The binder, a small helical protein, covers a mostly helical surface of the ribosome hibernation promoting factor from Pseudomonadaceae, where nonpolar side chains lie among charged ones and beside a loop. All structures and binding effects here are computed and would need testing by experiment.

Target sequence: MQVLVNSGKHVASSMAFKEDISSRVRSKLQRYEDHLTRIEVHLSDENALKSGPQDKRCKVEARMKGRDPMTVSHDAEEMHQAIDGAMNKLTNALDRNLGKDAKNWTH

Starting binder: SREDKRRVRRILREIAREIAEEYGLEPGSPLTEEELYLLLFFMLEDMQEAKGEPLPPSEFARKHAGELRRAAREAAERARRIARERARRRQ

Structure prediction before any mutation:
Amino acid sequence: MQVLVNSGKHVASSMAFKEDISSRVRSKLQRYEDHLTRIEVHLSDENALKSGPQDKRCKVEARMKGRDPMTVSHDAEEMHQAIDGAMNKLTNALDRNLGKDAKNWTH
Amino acid sequence: SREDKRRVRRILREIAREIAEEYGLEPGSPLTEEELYLLLFFMLEDMQEAKGEPLPPSEFARKHAGELRRAAREAAERARRIARERARRRQ
Repeated sequence: MQVLVNSGKHVASSMAFKEDISSRVRSKLQRYEDHLTRIEVHLSDENALKSGPQDKRCKVEARMKGRDPMTVSHDAEEMHQAIDGAMNKLTNALDRNLGKDAKNWTH
Repeated sequence: SREDKRRVRRILREIAREIAEEYGLEPGSPLTEEELYLLLFFMLEDMQEAKGEPLPPSEFARKHAGELRRAAREAAERARRIARERARRRQ
């Protein structure tokens, strides 16, 4: 499973940071790894000109083996909340999508 | 709670600042203070899940601040190694 992290304008973009986020995304998706080919994480600071509390966004695109890709997103006050929210939405969507054909996902 | 989340942010910002000063992390560094602060949230989450202690996140962070500092130092050192390797390849 390939994991890519992309940062938009005004968002943290160092290589070490992206590698750490990529590693954590891979760990959270470990139980789905046999069904996934590619995960793209897009981090952005939306509405920097608006006075709103939820201007951080994480969008995740998941490419699956033999299925249509999935896209989820989550907005939050802090980037870690945006990432966690998007990942929770993704795992919930994966459970629903794969649950129709599911075998036991545990060892 | 909102107050607990504010306490967590304060604790992790203090740790990120301490490690950033120790390693001279600045804009343009292989890892910035803000990036380290974000990573600390994930470090905290992973530690809470692994240990399973029934503590509010802020109390957990305070109790295990030494471990969080060690994890943050490791991230900063790894980033420095990545940067040194890239500088060597340019020659």

## Position 38

What happens when the binder's Leu38, in helix 2, changes to Ile?

The mutant scores far above the starting design and becomes the current lead. Leu packs against the target's Phe17 and Met79. Ile keeps both and adds His80, so its branching probably fits this patch better.

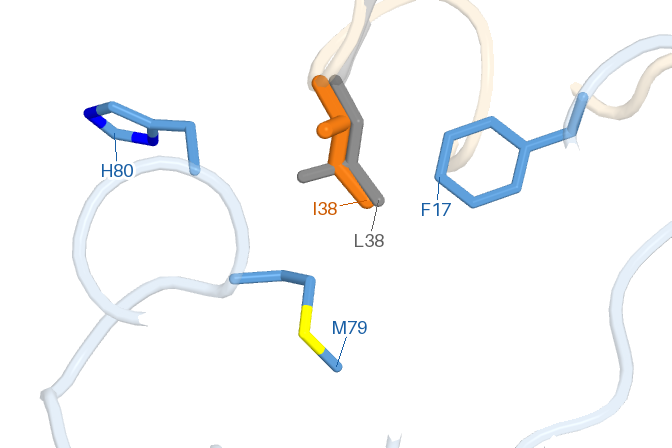
Leu38 to Ile beside Phe17, Met79 and His80, with the old side chain gray, the new one orange and target residues blue. The close-ups each come from a single predicted structure, whose polar contacts are dashed; the discussion ignores those that don't recur across predictions.

## Positions 12 and 45

How do Leu12 to Phe and Glu45 to Lys fare together?

They score above the current lead and are carried forward. Position 12, in helix 1, makes no steady contact either way. In helix 2, Glu45 pairs with the target's Arg24 but sits near the like-charged Asp84, whereas Lys forms a salt bridge with Asp84. The binder's Arg9 and Tyr37 also gain contacts with the target's Glu77 and Glu78, respectively. The charge reversal may help, though it is not tested alone.

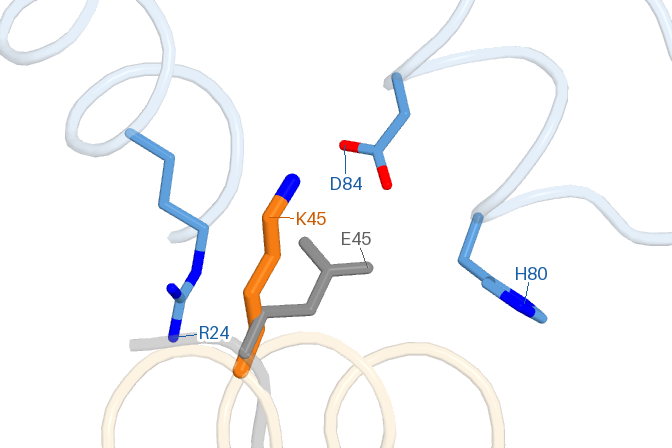
Glu45 to Lys, with the target's Arg24, His80 and Asp84.

## Positions 37 and 41

What follows from Tyr37 to Glu with Phe41 to Gly, both in helix 2?

The score falls far below the current lead's. Tyr37 packs against and hydrogen-bonds to the target's Glu78, while Phe41 rests on His80. Glu37 holds no steady contact and Gly41 hardly reaches His80. New contacts elsewhere apparently cannot replace the two rings.

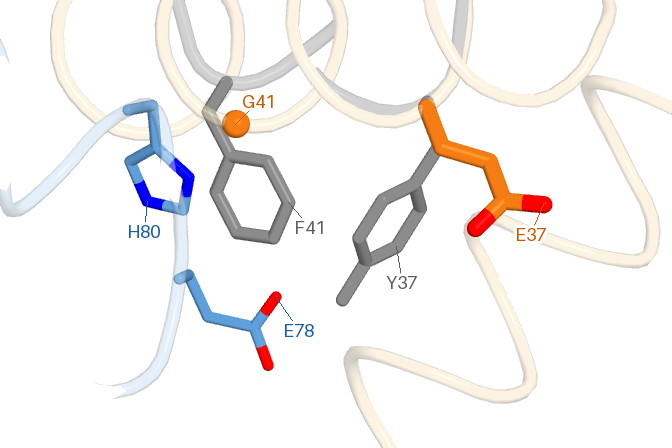
Tyr37 to Glu and Phe41 to Gly, with the target's Glu78 and His80.

## Positions 79 and 82

In helix 3, what is the effect of Ala79 to Gly plus Ile82 to Ser?

This pair scores below the current lead. Small, polar Ser loses Ile82's packing on the target's Met15 and Ala16. Position 79 only grazes Ala16 either way, though Gly might also loosen the helix.

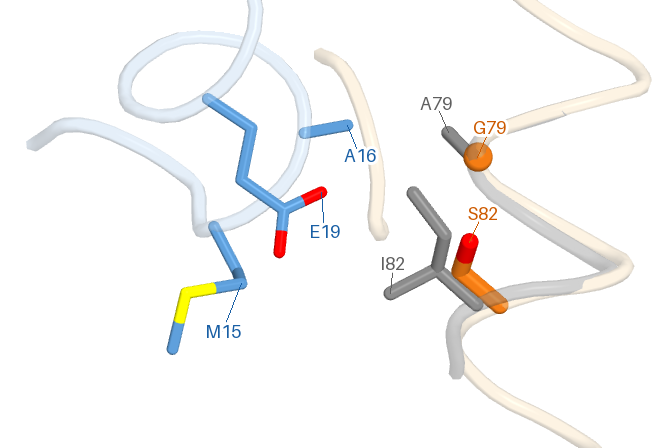
Ala79 to Gly and Ile82 to Ser, with the target's Met15, Ala16 and Glu19.

## Position 45

Does Lys45 to Arg make a difference?

It scores about level with the current lead, so Lys stays. Both form a salt bridge with the target's Asp84, suggesting that either positive side chain serves.

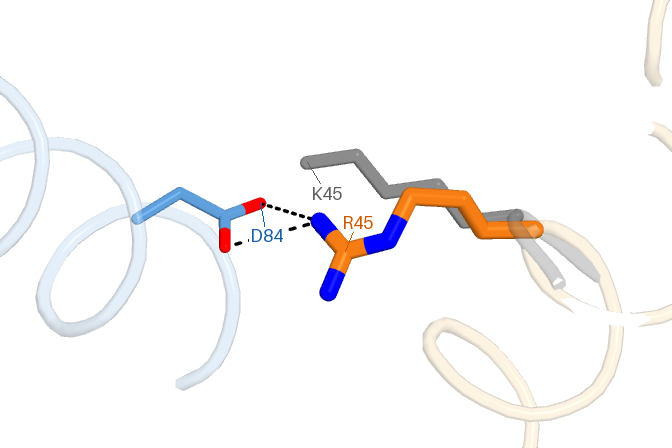
Lys45 to Arg, with the target's Asp84.

## Positions 35 and 38

Where do Glu35 to Asn and Ile38 to Val place the design?

Together they score below the current lead. Glu35, in helix 2, packs on the target's Ser13, Ser14 and Phe17 and hydrogen-bonds to Ser14's backbone and side chain. The shorter Asn keeps only Phe17 and bonds to Ala12's backbone instead. Val38 loses the target's Met79, so either shortening could be responsible.

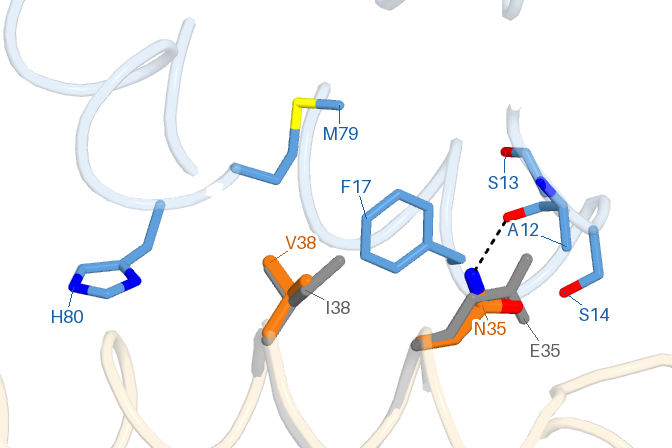
Glu35 to Asn and Ile38 to Val, with target residues including Ala12, Ser14, Phe17 and Met79.

## Position 79

How does Ala79 to Val compare?

The mutant scores far below the current lead. Val packs on the target's Ala16, which Ala only brushes, but the binder's Leu31 loses contact with the target's Phe17. The added bulk may shift the binder, and branched Val also suits a helix less well.

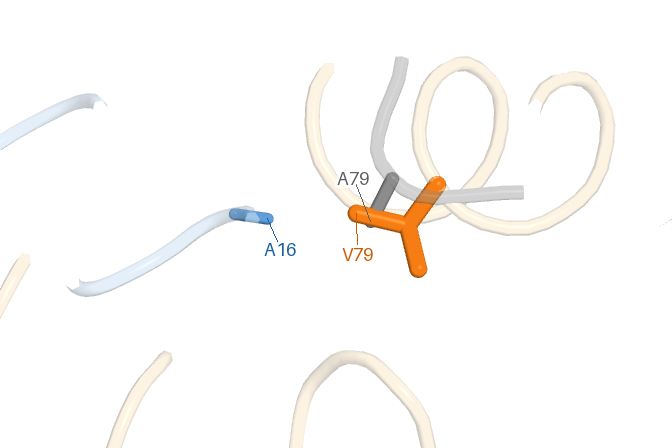
Ala79 to Val, with the target's Ala16.

## Positions 35 and 39

What comes of Glu35 to Gln with Leu39 to Met?

The result scores far below the current lead. Gln retains a hydrogen bond to the target's Ser14 and packing on Phe17, but loses the backbone bond and the packing on Ser13 and Ser14. Met39, in helix 2, touches the target's Phe17 and Asp20 as Leu does. The weakened loop contacts are a plausible cause, but Met may contribute.

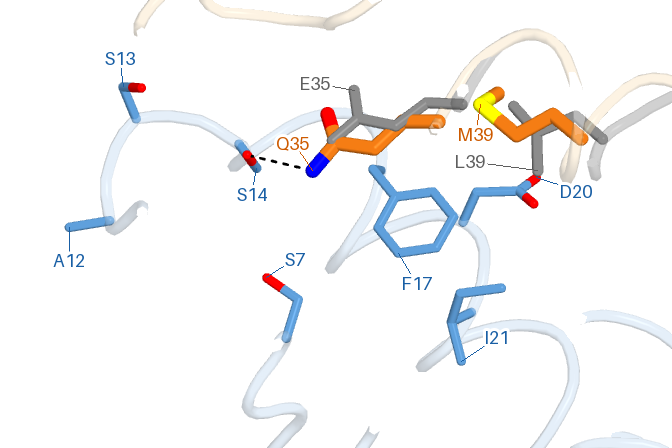
Glu35 to Gln and Leu39 to Met, with target residues including Ser13, Ser14, Phe17 and Asp20.

## Positions 25 and 82

How does the design respond to Leu25 to Tyr and Ile82 to Arg?

Its score roughly matches the current lead's, and neither mutation is kept. Loop position 25 has no steady contact in either form. Arg82 exchanges packing on the target's Met15 and Ala16 for a salt bridge with Glu19, while the binder's Leu31 picks up Ala16. Gains and losses may cancel.

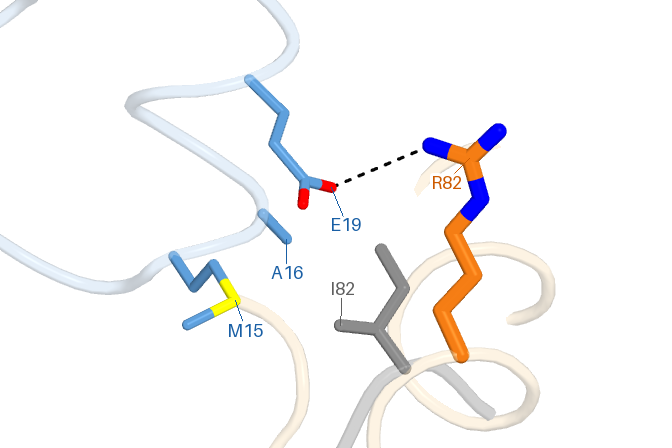
Ile82 to Arg, with the target's Met15, Ala16 and Glu19.

## Position 79, another side chain

And Ala79 to Glu?

It scores far below the current lead. Unlike Ala, Glu packs on the target's Ala16 and hydrogen-bonds to its backbone, and the binder's Glu35 shifts along the target's loop. As with Val, more contact accompanies a poorer result, suggesting little room here.

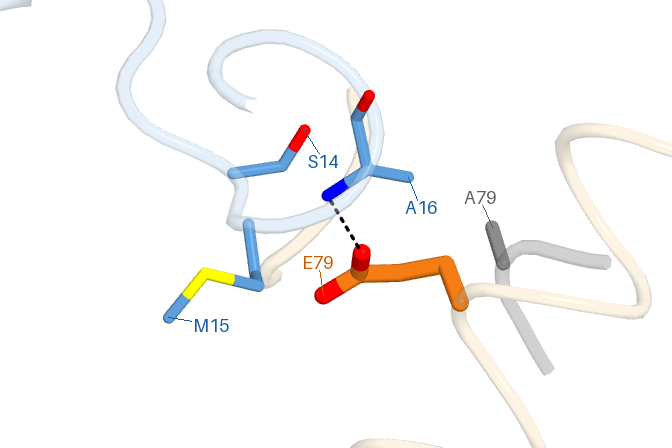
Ala79 to Glu, with the target's Ser14, Met15 and Ala16.

## Positions 76 and 82

What do Ala76 to Val and Ile82 to Met do?

The pair scores above the current lead and replaces it. Position 76, in helix 3, has no steady target contact before or after. Long, flexible Met keeps Ile's packing on the target's Met15 and Ala16 and extends to Glu19. That reach could explain the gain, although Val's share is unknown.

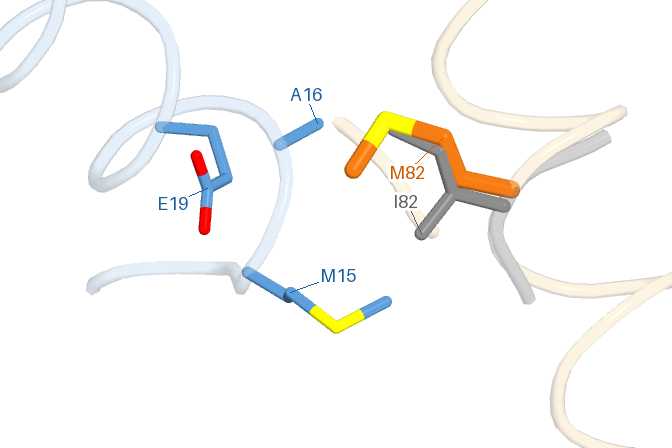
Ile82 to Met, with the target's Met15, Ala16 and Glu19.

## Position 31

What if Leu31, in the loop before helix 2, changes to Asp?

The design then scores far below the current lead. Leu packs on the target's Phe17, whereas Asp just skims Ala12, and the binder's Pro30 loses its backbone hydrogen bond to the target's Ser14. A charge at this nonpolar spot probably unsettles the loop, despite a new salt bridge from the binder's Arg78 to the target's Glu19.

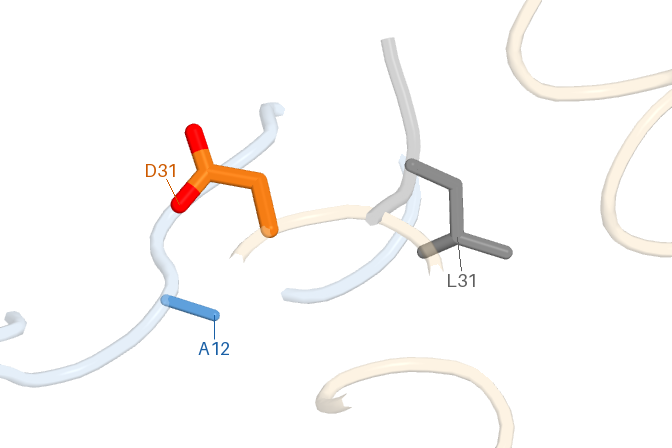
Leu31 to Asp near the target's Ala12, with the old binder laid onto the new pose.

## Positions 35 and 41

How does Glu35 to Val fare alongside Phe41 to Thr?

This mutant scores far below the current lead. No reliable binding arrangement is predicted, so its contacts are unknown. Val cannot supply Glu35's hydrogen bonds to the target's Ser14, and Thr lacks the ring that meets His80. Either loss may matter.

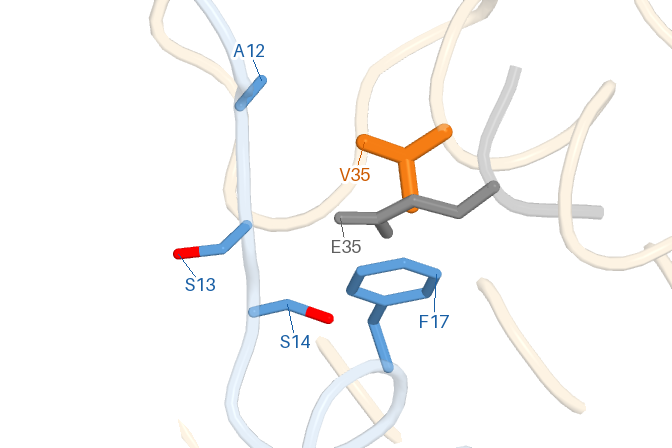
Glu35 to Val, with the target's Ala12, Ser13, Ser14 and Phe17.

## Positions 30 and 31

What results from Pro30 to Asn with Leu31 to Ile?

They score about even with the current lead, which stays. Asn30 preserves the backbone hydrogen bond to the target's Ser14. Ile31 leaves Phe17 and only grazes Ser14, so that packing seems dispensable here. The trouble with Asp31 may lie more in its charge or the lost backbone bond.

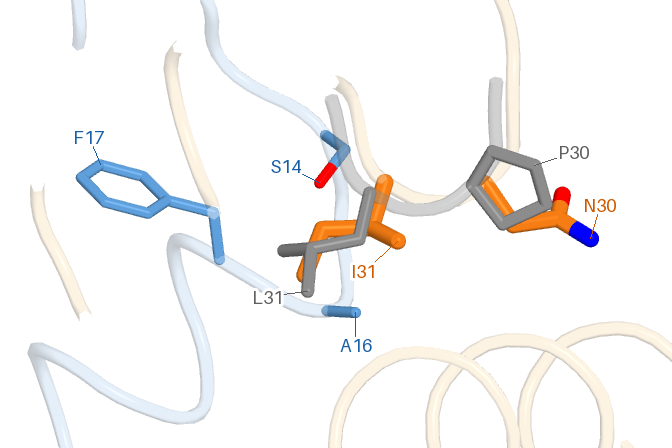
Pro30 to Asn and Leu31 to Ile, with the target's Ser14, Ala16 and Phe17.

## Position 30

What about Pro30 to Arg?

Arg scores below the current lead. The backbone hydrogen bond to the target's Ser14 persists, so the contacts do not explain the drop.

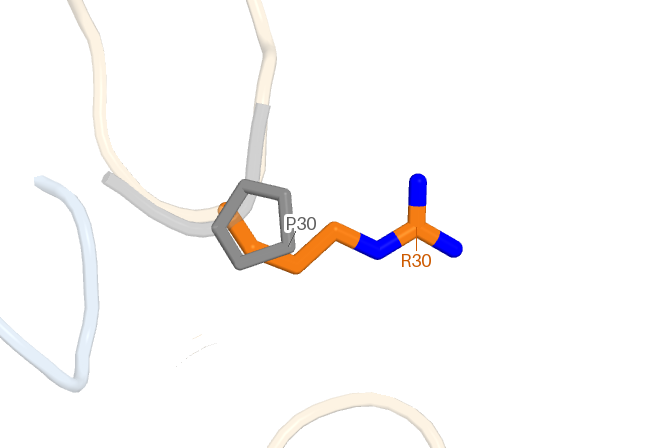
Pro30 to Arg, with no target residue close enough to draw.

## Positions 37 and 41, other side chains

How do Tyr37 to Ile and Phe41 to Arg compare?

The combination scores far below the current lead. Arg41 still packs on the target's His80 and adds a salt bridge with Glu78, but Ile37 loses Tyr's hydrogen bond and packing there. The binder's Arg9 also stops packing on Glu78. The salt bridge seems a poor exchange for the aromatic pair.

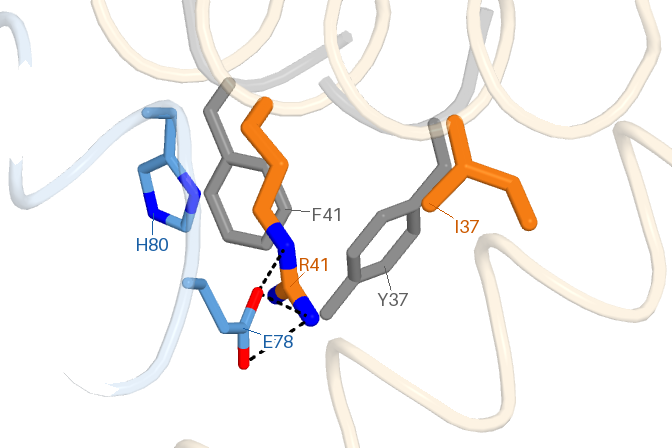
Tyr37 to Ile and Phe41 to Arg, with the target's Glu78 and His80.

## Positions 35 and 38, other side chains

What is the outcome of Glu35 to Gln with Ile38 to Tyr?

Their score lands far below the current lead's. Gln again loses the bond to the target's Ser14 backbone, reaching Ala12 instead. Tyr38 keeps the target's Phe17 and Met79 but trades His80 for Lys56, and may be too large for the patch. The two effects cannot be separated.

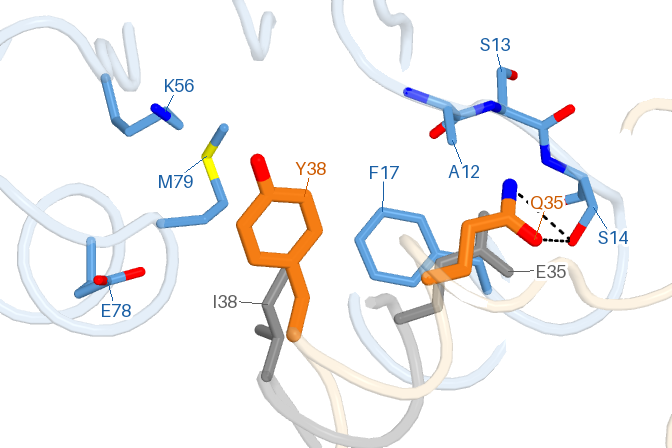
Glu35 to Gln and Ile38 to Tyr, with target residues including Ala12, Ser14, Phe17, Lys56 and Met79.

## The resulting design

The best design carries Leu12 to Phe, Leu38 to Ile, Glu45 to Lys, Ala76 to Val and Ile82 to Met. It scores far above the start, with a confidently predicted interface.

Final binder: SREDKRRVRRIFREIAREIAEEYGLEPGSPLTEEELYILLFFMLKDMQEAKGEPLPPSEFARKHAGELRRAAREAVERARRMARERARRRQ

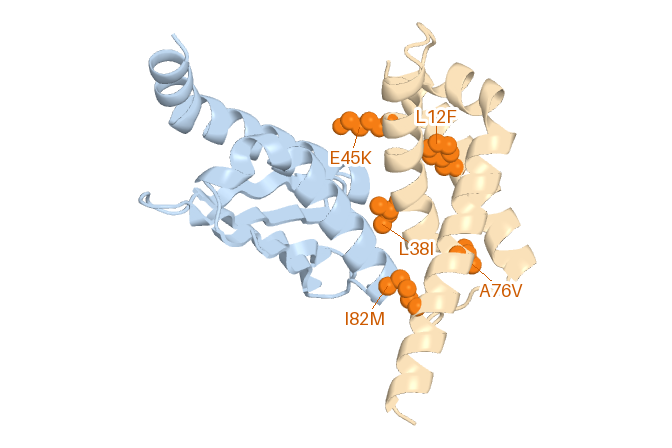
The final complex, with the target pale blue, the binder pale orange and side chains that differ from the start as orange spheres.

## What the target wants

The predictions favor a nonpolar center on binder helix 2, with Ile38 against the target's Phe17, Met79 and His80, and Leu39 also on Phe17. The binder's Phe42, never varied, covers the target's Ile21, Arg24, His80 and Ile83. Aromatic Tyr37 and Phe41 are favored against the target's Glu78 and His80, though that evidence comes from paired mutations.

At the edges, the predictions favor Glu35 and the backbone of position 30 bonding to the target's Ser14. They also favor Lys or Arg at 45 facing the target's Asp84, beside the binder's Asp46 paired with the target's Arg24. A long side chain such as Met at 82 suits the target's Met15, Ala16 and Glu19.

They disfavor Val or Glu in place of the binder's Ala79, Asp at 31 and Arg at 30. Every mutant that replaces Glu35 or the aromatic pair also scores lower, even when it gains other contacts.